Designing a minibinder against a Variovorax RES domain-containing protein

The target is a RES domain-containing protein from an unclassified Variovorax.

Target sequence: MPTHFLAYHATVAREDFLRFELSDDVGYHFGSKDTANRRLEHLLQGGDEDDVEGARILPCLLTMQNPLRMPDCHTWTLNNLIPALRDAGVISAEQSDALWDEGYLDQAGFQALLEGAGYDAVIYRNETEGGGDSYLMLDADRIEFALTKAPETNR

Starting binder sequence: SRHLLKKILIVAEIMVSDNDFTNDEVNQLLGQSEPMYKVYQKYLKEYGPENEEKVKEKVIEEMKKVLAQ

This is the structural model for those sequences.
Amino acid sequence: MPTHFLAYHATVAREDFLRFELSDDVGYHFGSKDTANRRLEHLLQGGDEDDVEGARILPCLLTMQNPLRMPDCHTWTLNNLIPALRDAGVISAEQSDALWDEGYLDQAGFQALLEGAGYDAVIYRNETEGGGDSYLMLDADRIEFALTKAPETNR
Amino acid sequence: SRHLLKKILIVAEIMVSDNDFTNDEVNQLLGQSEPMYKVYQKYLKEYGPENEEKVKEKVIEEMKKVLAQ
Repeated sequence: MPTHFLAYHATVAREDFLRFELSDDVGYHFGSKDTANRRLEHLLQGGDEDDVEGARILPCLLTMQNPLRMPDCHTWTLNNLIPALRDAGVISAEQSDALWDEGYLDQAGFQALLEGAGYDAVIYRNETEGGGDSYLMLDADRIEFALTKAPETNR
Repeated sequence: SRHLLKKILIVAEIMVSDNDFTNDEVNQLLGQSEPMYKVYQKYLKEYGPENEEKVKEKVIEEMKKVLAQ
């Protein structure tokens, strides 16, 4: 049976979007309402008026079959991620060495590593940004907007 | 679609059970689906707006029965 979580994504995108996009961090991150609002505050620190106008949190329904529990990796970049994946048993020492040699891991590669170990998402504790669990989704098809609207036209 | 309605119902159950959601957010969710909106209007008329928790519970209960068919 799949497990469902209702969680929030912070965005400053002025236009509605149908699908989550790649970022420098691996995966798509979601949290409690409080966590998402704290993330939004960080996104607005640059003072950009377009960011202020687009600022909102989006409630989403997340569907997970077999999530992996991980520590908070802070920045979800390779140097923090490899030790966490090793500790969780997701990657072997050989895979760790290969990742260090490559120096790069995109979302497709991260998804393949987790799926190869039998996982389809991550649940992690996020005490710094309001506490409680946060969620890292790998497959945009497992993310649905909870408050469904037709996308606004760009006119 | 039946899939979209199932997802909306799952969200509704989480929102109703969780103290982190406002009544406005729950009402916005219930109003996004014509089948759920019609059921909501039925129970709102039957129980009145002062009994909104009961109305929401009845909406969820009835929509579960609809989806089970």

All structures and binding outcomes described here are computer predictions, not laboratory measurements.

1. With the starting design as the template, what do E25D and Q32H do in the binder's second helix? The candidate scores below the template. Binder E25 forms a salt bridge with target K33, while binder Q32 rests against target L147 and T148 and hydrogen bonds to the T148 backbone. Aspartate has less reach and histidine is more rigid, so either could disturb these contacts, but the candidate cannot be placed reliably enough to tell.

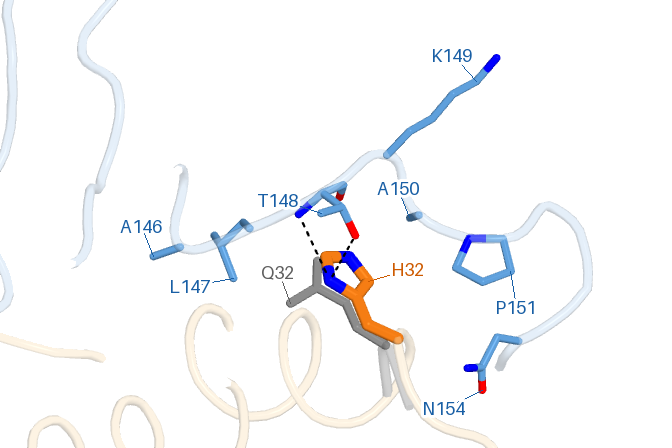
Binder Q32H near target A146 to P151, with the old side chain in gray, the new one in orange and target residues in blue. Each close-up shows one of several predicted models, with close polar atoms joined by dashes; some don't hold up in repeat predictions, and the text doesn't count them.

2. How does the binder respond to I14Y in its first helix and L29S in its second? The modelled interface deteriorates. In the template, binder I14 lies against target L6, and binder L29 against target L147. Tyrosine may crowd the first contact and serine offers little nonpolar surface for the second, though an uncertain pose leaves both ideas untested.

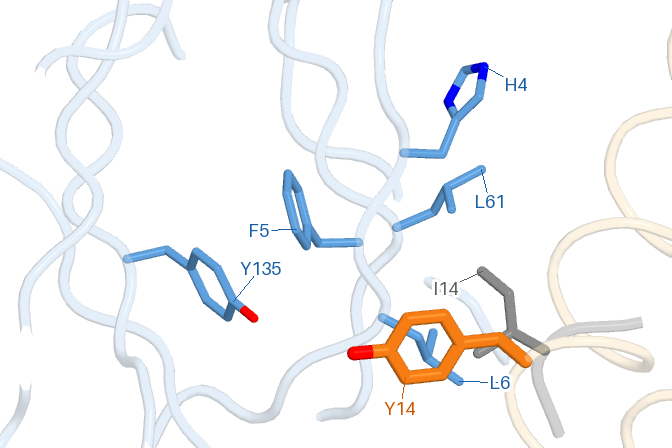
Binder I14Y beside target H4, F5, L6, L61 and Y135.

3. What about V11I in the first helix with K56M in the fourth? This candidate is far superior by the score and becomes the template. Binder I11 meets target L6, L61 and A146, just as valine did, and binder position 56 has no lasting target contact in either form. Elsewhere, binder D20 gains a salt bridge to target K33, and binder F21 leaves target L6 and Y8. The new charge pair may help, but neither substitution can be credited alone.

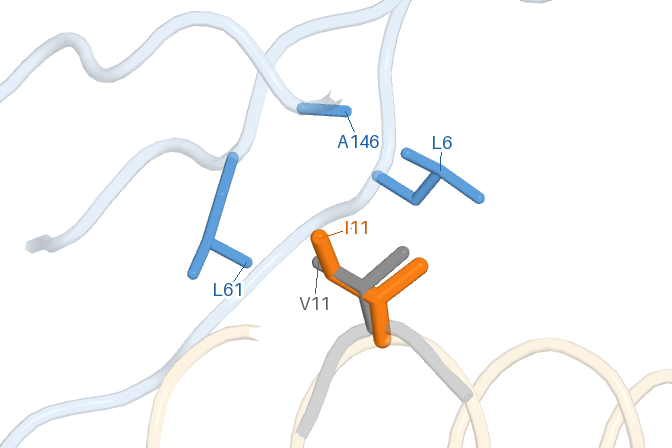
Binder V11I with target L6, L61 and A146.

4. What follows from I10V in the first helix and E25K in the second? The candidate is expected to be a much weaker binder. Binder I10 sat against target H4 and L61, and binder E25 paired with target K33; in the candidate's altered pose, neither position holds a contact. Valine removes a little nonpolar bulk, and lysine puts like charges where opposites met, so both are plausible causes.

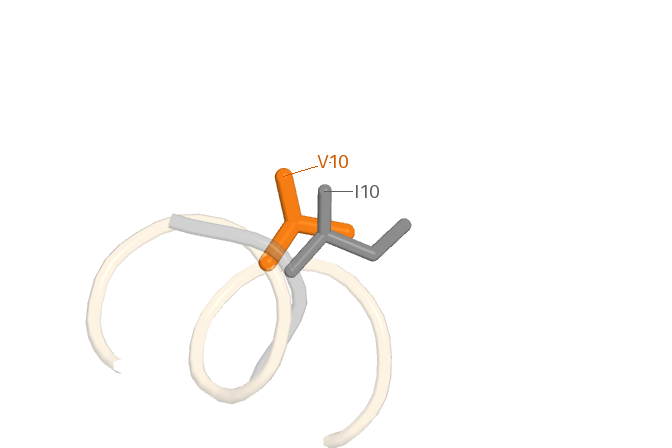
Binder I10V, with the old binder laid onto the new pose and no target residue near enough to draw.

5. How do K7V and M15A, both in the first helix, compare with the template? They score far below it. Binder K7 lay along target E144 and hydrogen bonded to the backbone of target F145, while binder M15 touched target L6. The binder now sits differently, and both positions lose their contacts. Valine's side chain cannot donate a hydrogen bond, and alanine is probably too short to stand in for methionine.

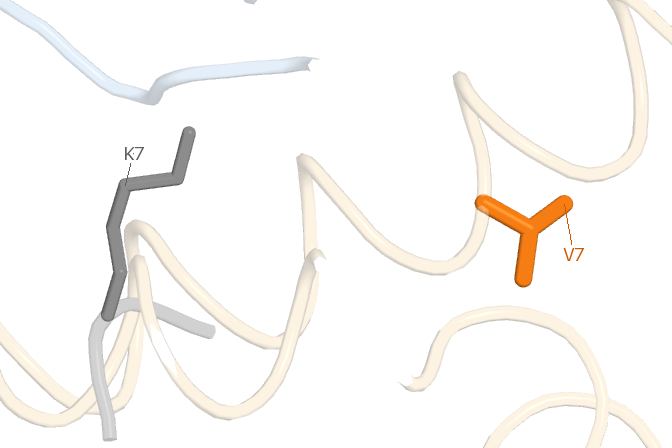
Binder K7V, with the old binder overlaid on the new pose and no target residue in drawing range.

6. What happens with D20E, in the loop after the first helix, and L29F? The candidate is inferior by the score. Where binder L29 only grazed target A146 and L147, phenylalanine presses against them and reaches target L6 and P59. However, binder I11 loses target L6 and L61, binder M15 loses target L6, and binder E20 fails to keep the salt bridge to target K33. The ring may be gaining its contacts at the first helix's expense.

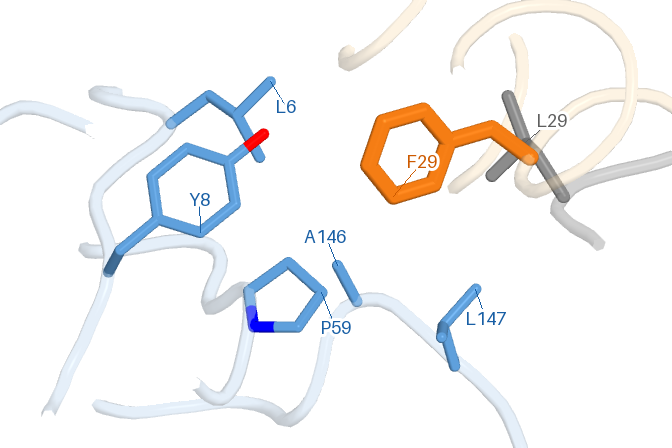
Binder L29F among target L6, Y8, P59, A146 and L147.

7. What do two tyrosines, I14Y and D20Y, bring? The modelled interface deteriorates sharply. Binder I14 had been nestled against target H4, F5 and L6, and binder D20 paired with target K33. Tyrosine is bulkier than either and lacks aspartate's charge, but no dependable pose emerges to show which difference matters.

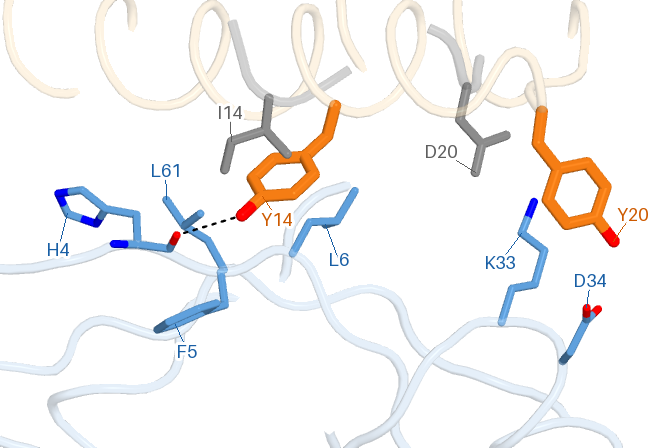
Binder I14Y and D20Y with target H4, F5, L6, K33, D34 and L61.

8. Where do M15H and L29I leave the design? It scores far below the template, and its placement is uncertain. Binder M15 offered target L6 a flexible, nonpolar partner, which a polar ring may imitate poorly. Binder L29 only brushed target A146 and L147, though isoleucine's branch near the backbone could affect the helix itself.

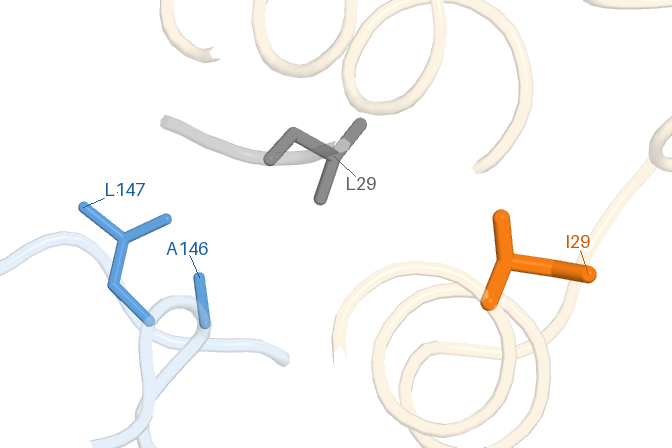
Binder L29I near target A146 and L147, with the variant laid onto the earlier design's pose.

9. And if I11F is combined with D20S? A much weaker binder is predicted. Binder I11 fitted among target L6, L61 and A146, where phenylalanine may be too large. Serine cannot reproduce the salt bridge from binder D20 to target K33. Without a trustworthy pose, these explanations remain inferences.

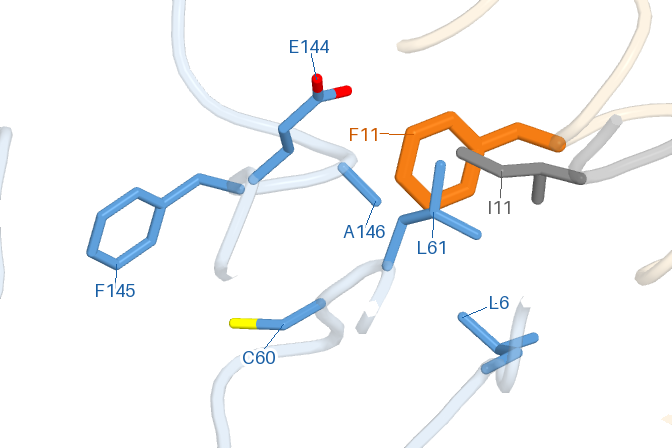
Binder I11F with target L6, C60, L61, E144, F145 and A146.

10. What does L30F, in the second helix, do on its own? The candidate scores above the template and replaces it. Neither leucine nor phenylalanine makes steady contact with the target, and binder Q28 loses its touch on target L147. The contacts do not explain the gain, although better packing within the binder is one possibility.

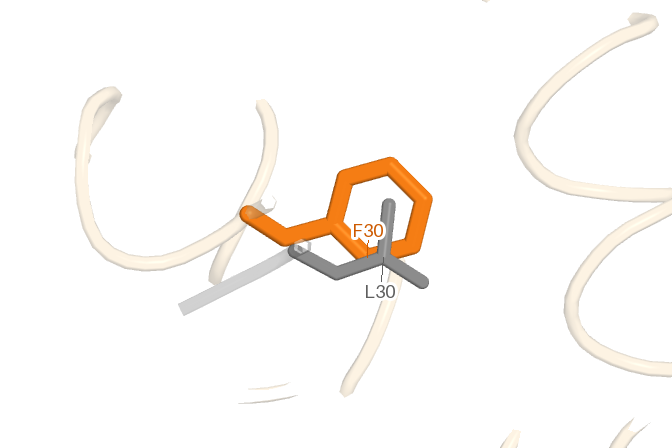
Binder L30F, with no target residue close enough to draw.

11. How do K6E and I11V, a return to the starting valine, fare in the first helix? The modelled interface improves, and both are carried into the template. Binder position 6 stays clear of the target with either charge, and binder V11 keeps target L6, L61 and A146. The contacts leave the improvement unexplained, but isoleucine is evidently not needed at position 11.

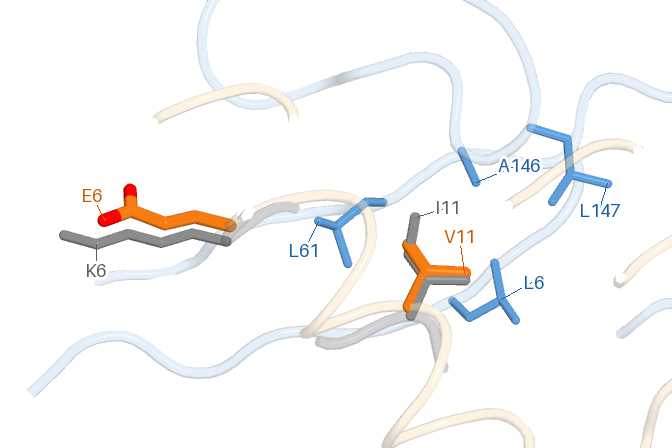
Binder I11V and K6E with target L6, L61, A146 and L147.

12. What comes of L4R and V11L in the same helix? The candidate is far inferior by the score. Binder L4 leaned on target K149, whereas arginine merely skims target T148, perhaps repelled by the lysine's charge. Binder L11 keeps target L61 and A146 but loses target L6. Binder K7 also gives up target E144 and its hydrogen bond to the target T148 backbone, and binder E25 leaves target L147, so the disturbance extends across both helices.

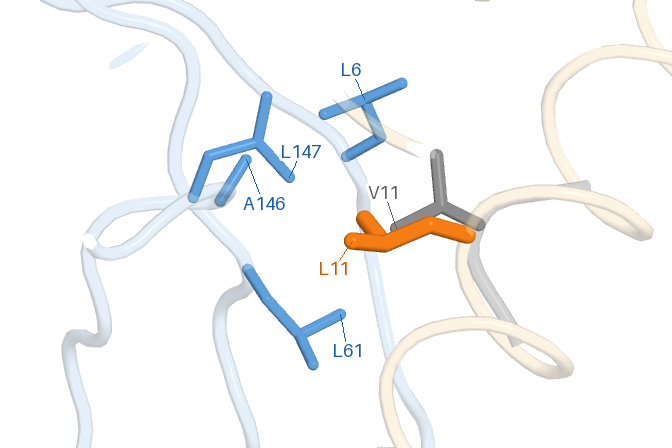
Binder V11L beside target L6, L61, A146 and L147.

13. Do N23E and G31A, in the second helix, make a difference? The candidate scores about level with the template, which is retained. Neither binder position holds a target contact before or after, which fits the lack of effect.

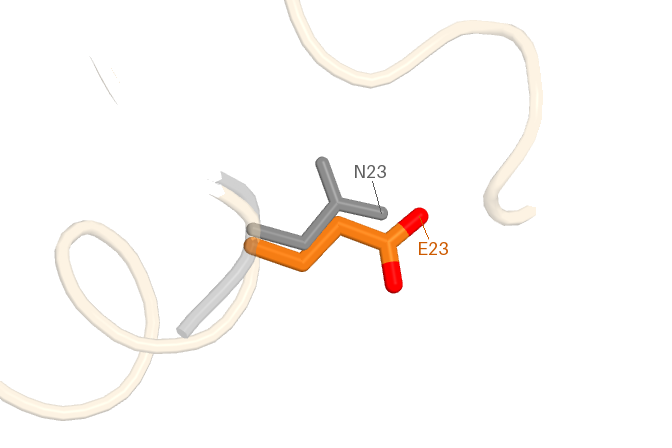
Binder N23E, with no target residue near enough to show.

14. What is the effect of E25W and Q32V in that helix? The modelled interface deteriorates greatly. Binder W25 spreads over target Y8, K33, I57, P59 and L147, but cannot form glutamate's salt bridge to target K33. Binder V32 loses glutamine's hydrogen bond to the target A146 backbone and hardly reaches target L147 and T148. Binder V11 also loses target L6. Broader contact seems a poor exchange for the interactions given up.

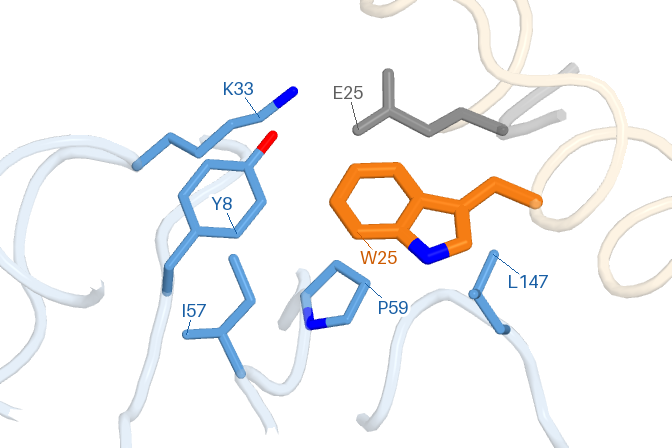
Binder E25W against target Y8, K33, I57, P59 and L147.

15. How does K7M perform alongside V11I? The candidate is expected to bind much more weakly. The pose changes, and neither position keeps a steady contact. Binder K7 had lain against target E144 and hydrogen bonded to the backbones of target F145 and T148; methionine has similar length but no amine. Since an earlier template accommodated I11, losing the lysine is the likelier cause, though it is not tested alone.

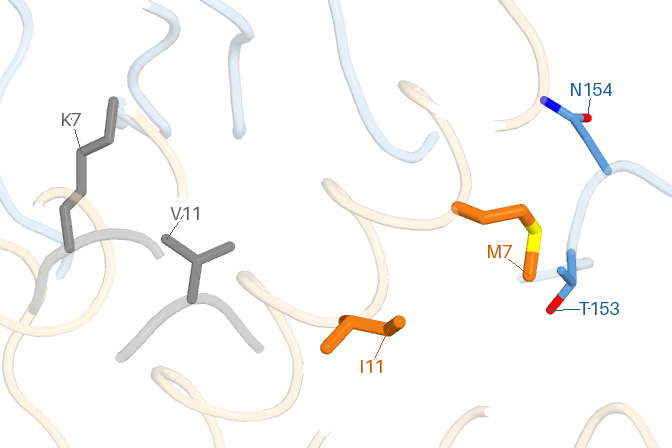
Binder K7M and V11I near target T153 and N154, with the old binder laid onto the new pose.

16. What does Q32M do by itself? It scores below the template. Binder M32 still lies against target L147 and T148, and adds contact with target K149, including a hydrogen bond from its own backbone. Glutamine's hydrogen bond to the target A146 backbone disappears, suggesting that an amide suits this loop better than extra nonpolar contact.

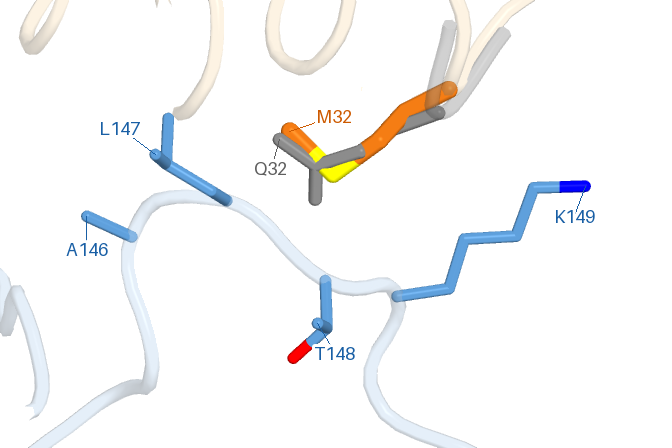
Binder Q32M with target A146, L147, T148 and K149.

17. What happens when D20Y is the only substitution? The candidate is far inferior by the score. The salt bridge from binder D20 to target K33 is gone, tyrosine finds no steady partner, and the binder adopts another pose. Together with the glutamate and serine candidates, this suggests that both aspartate's charge and its short length matter here.

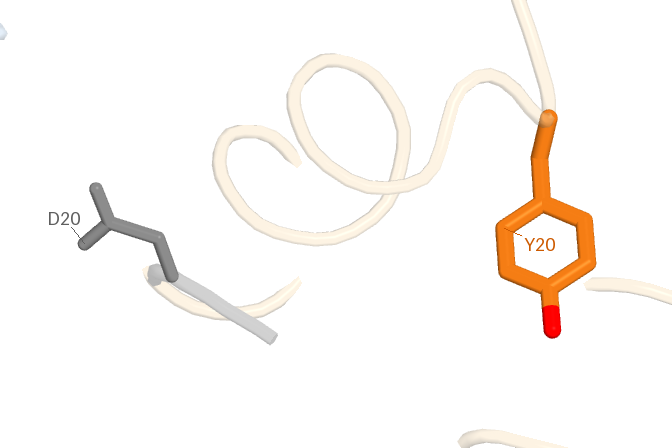
Binder D20Y, with the old binder superimposed on the new pose and no target residue close enough to draw.

The best design overall is candidate 11, which carries K6E, L30F and K56M. It scores far above the starting design, and its interface is predicted with confidence.

Final binder sequence: SRHLLEKILIVAEIMVSDNDFTNDEVNQLFGQSEPMYKVYQKYLKEYGPENEEKVMEKVIEEMKKVLAQ

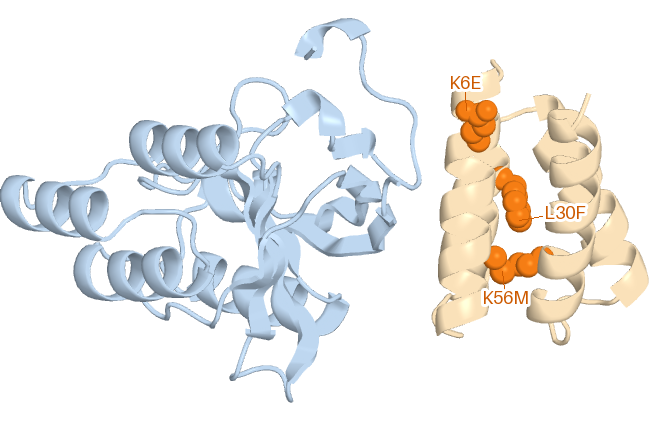
The final complex, with the target in pale blue, the binder in pale orange and side chains that differ from the start as orange spheres.

The predictions favor a binder that covers the target's strand residues H4, F5, L6 and L61 with aliphatic side chains: I10, I14, M15, and valine or isoleucine at position 11. Along target E144 to K149, they favor hydrogen bonds from binder K7 and Q32 to the backbone and from binder H3 to E144, with binder L4 and L29 supplying nonpolar contact. Target K33 is best met by the acidic binder residues D20 and E25.

The predictions disfavor aromatic rings in place of these aliphatic or acidic residues, shorter side chains at binder positions 10 and 15, and nonpolar replacements for binder K7 or Q32. Most of that evidence comes from paired substitutions, so it is firmest for D20 and Q32, each changed alone. All the retained substitutions lie at positions without steady target contact, so the predictions favor preserving the contact residues while exploring the rest of the binder.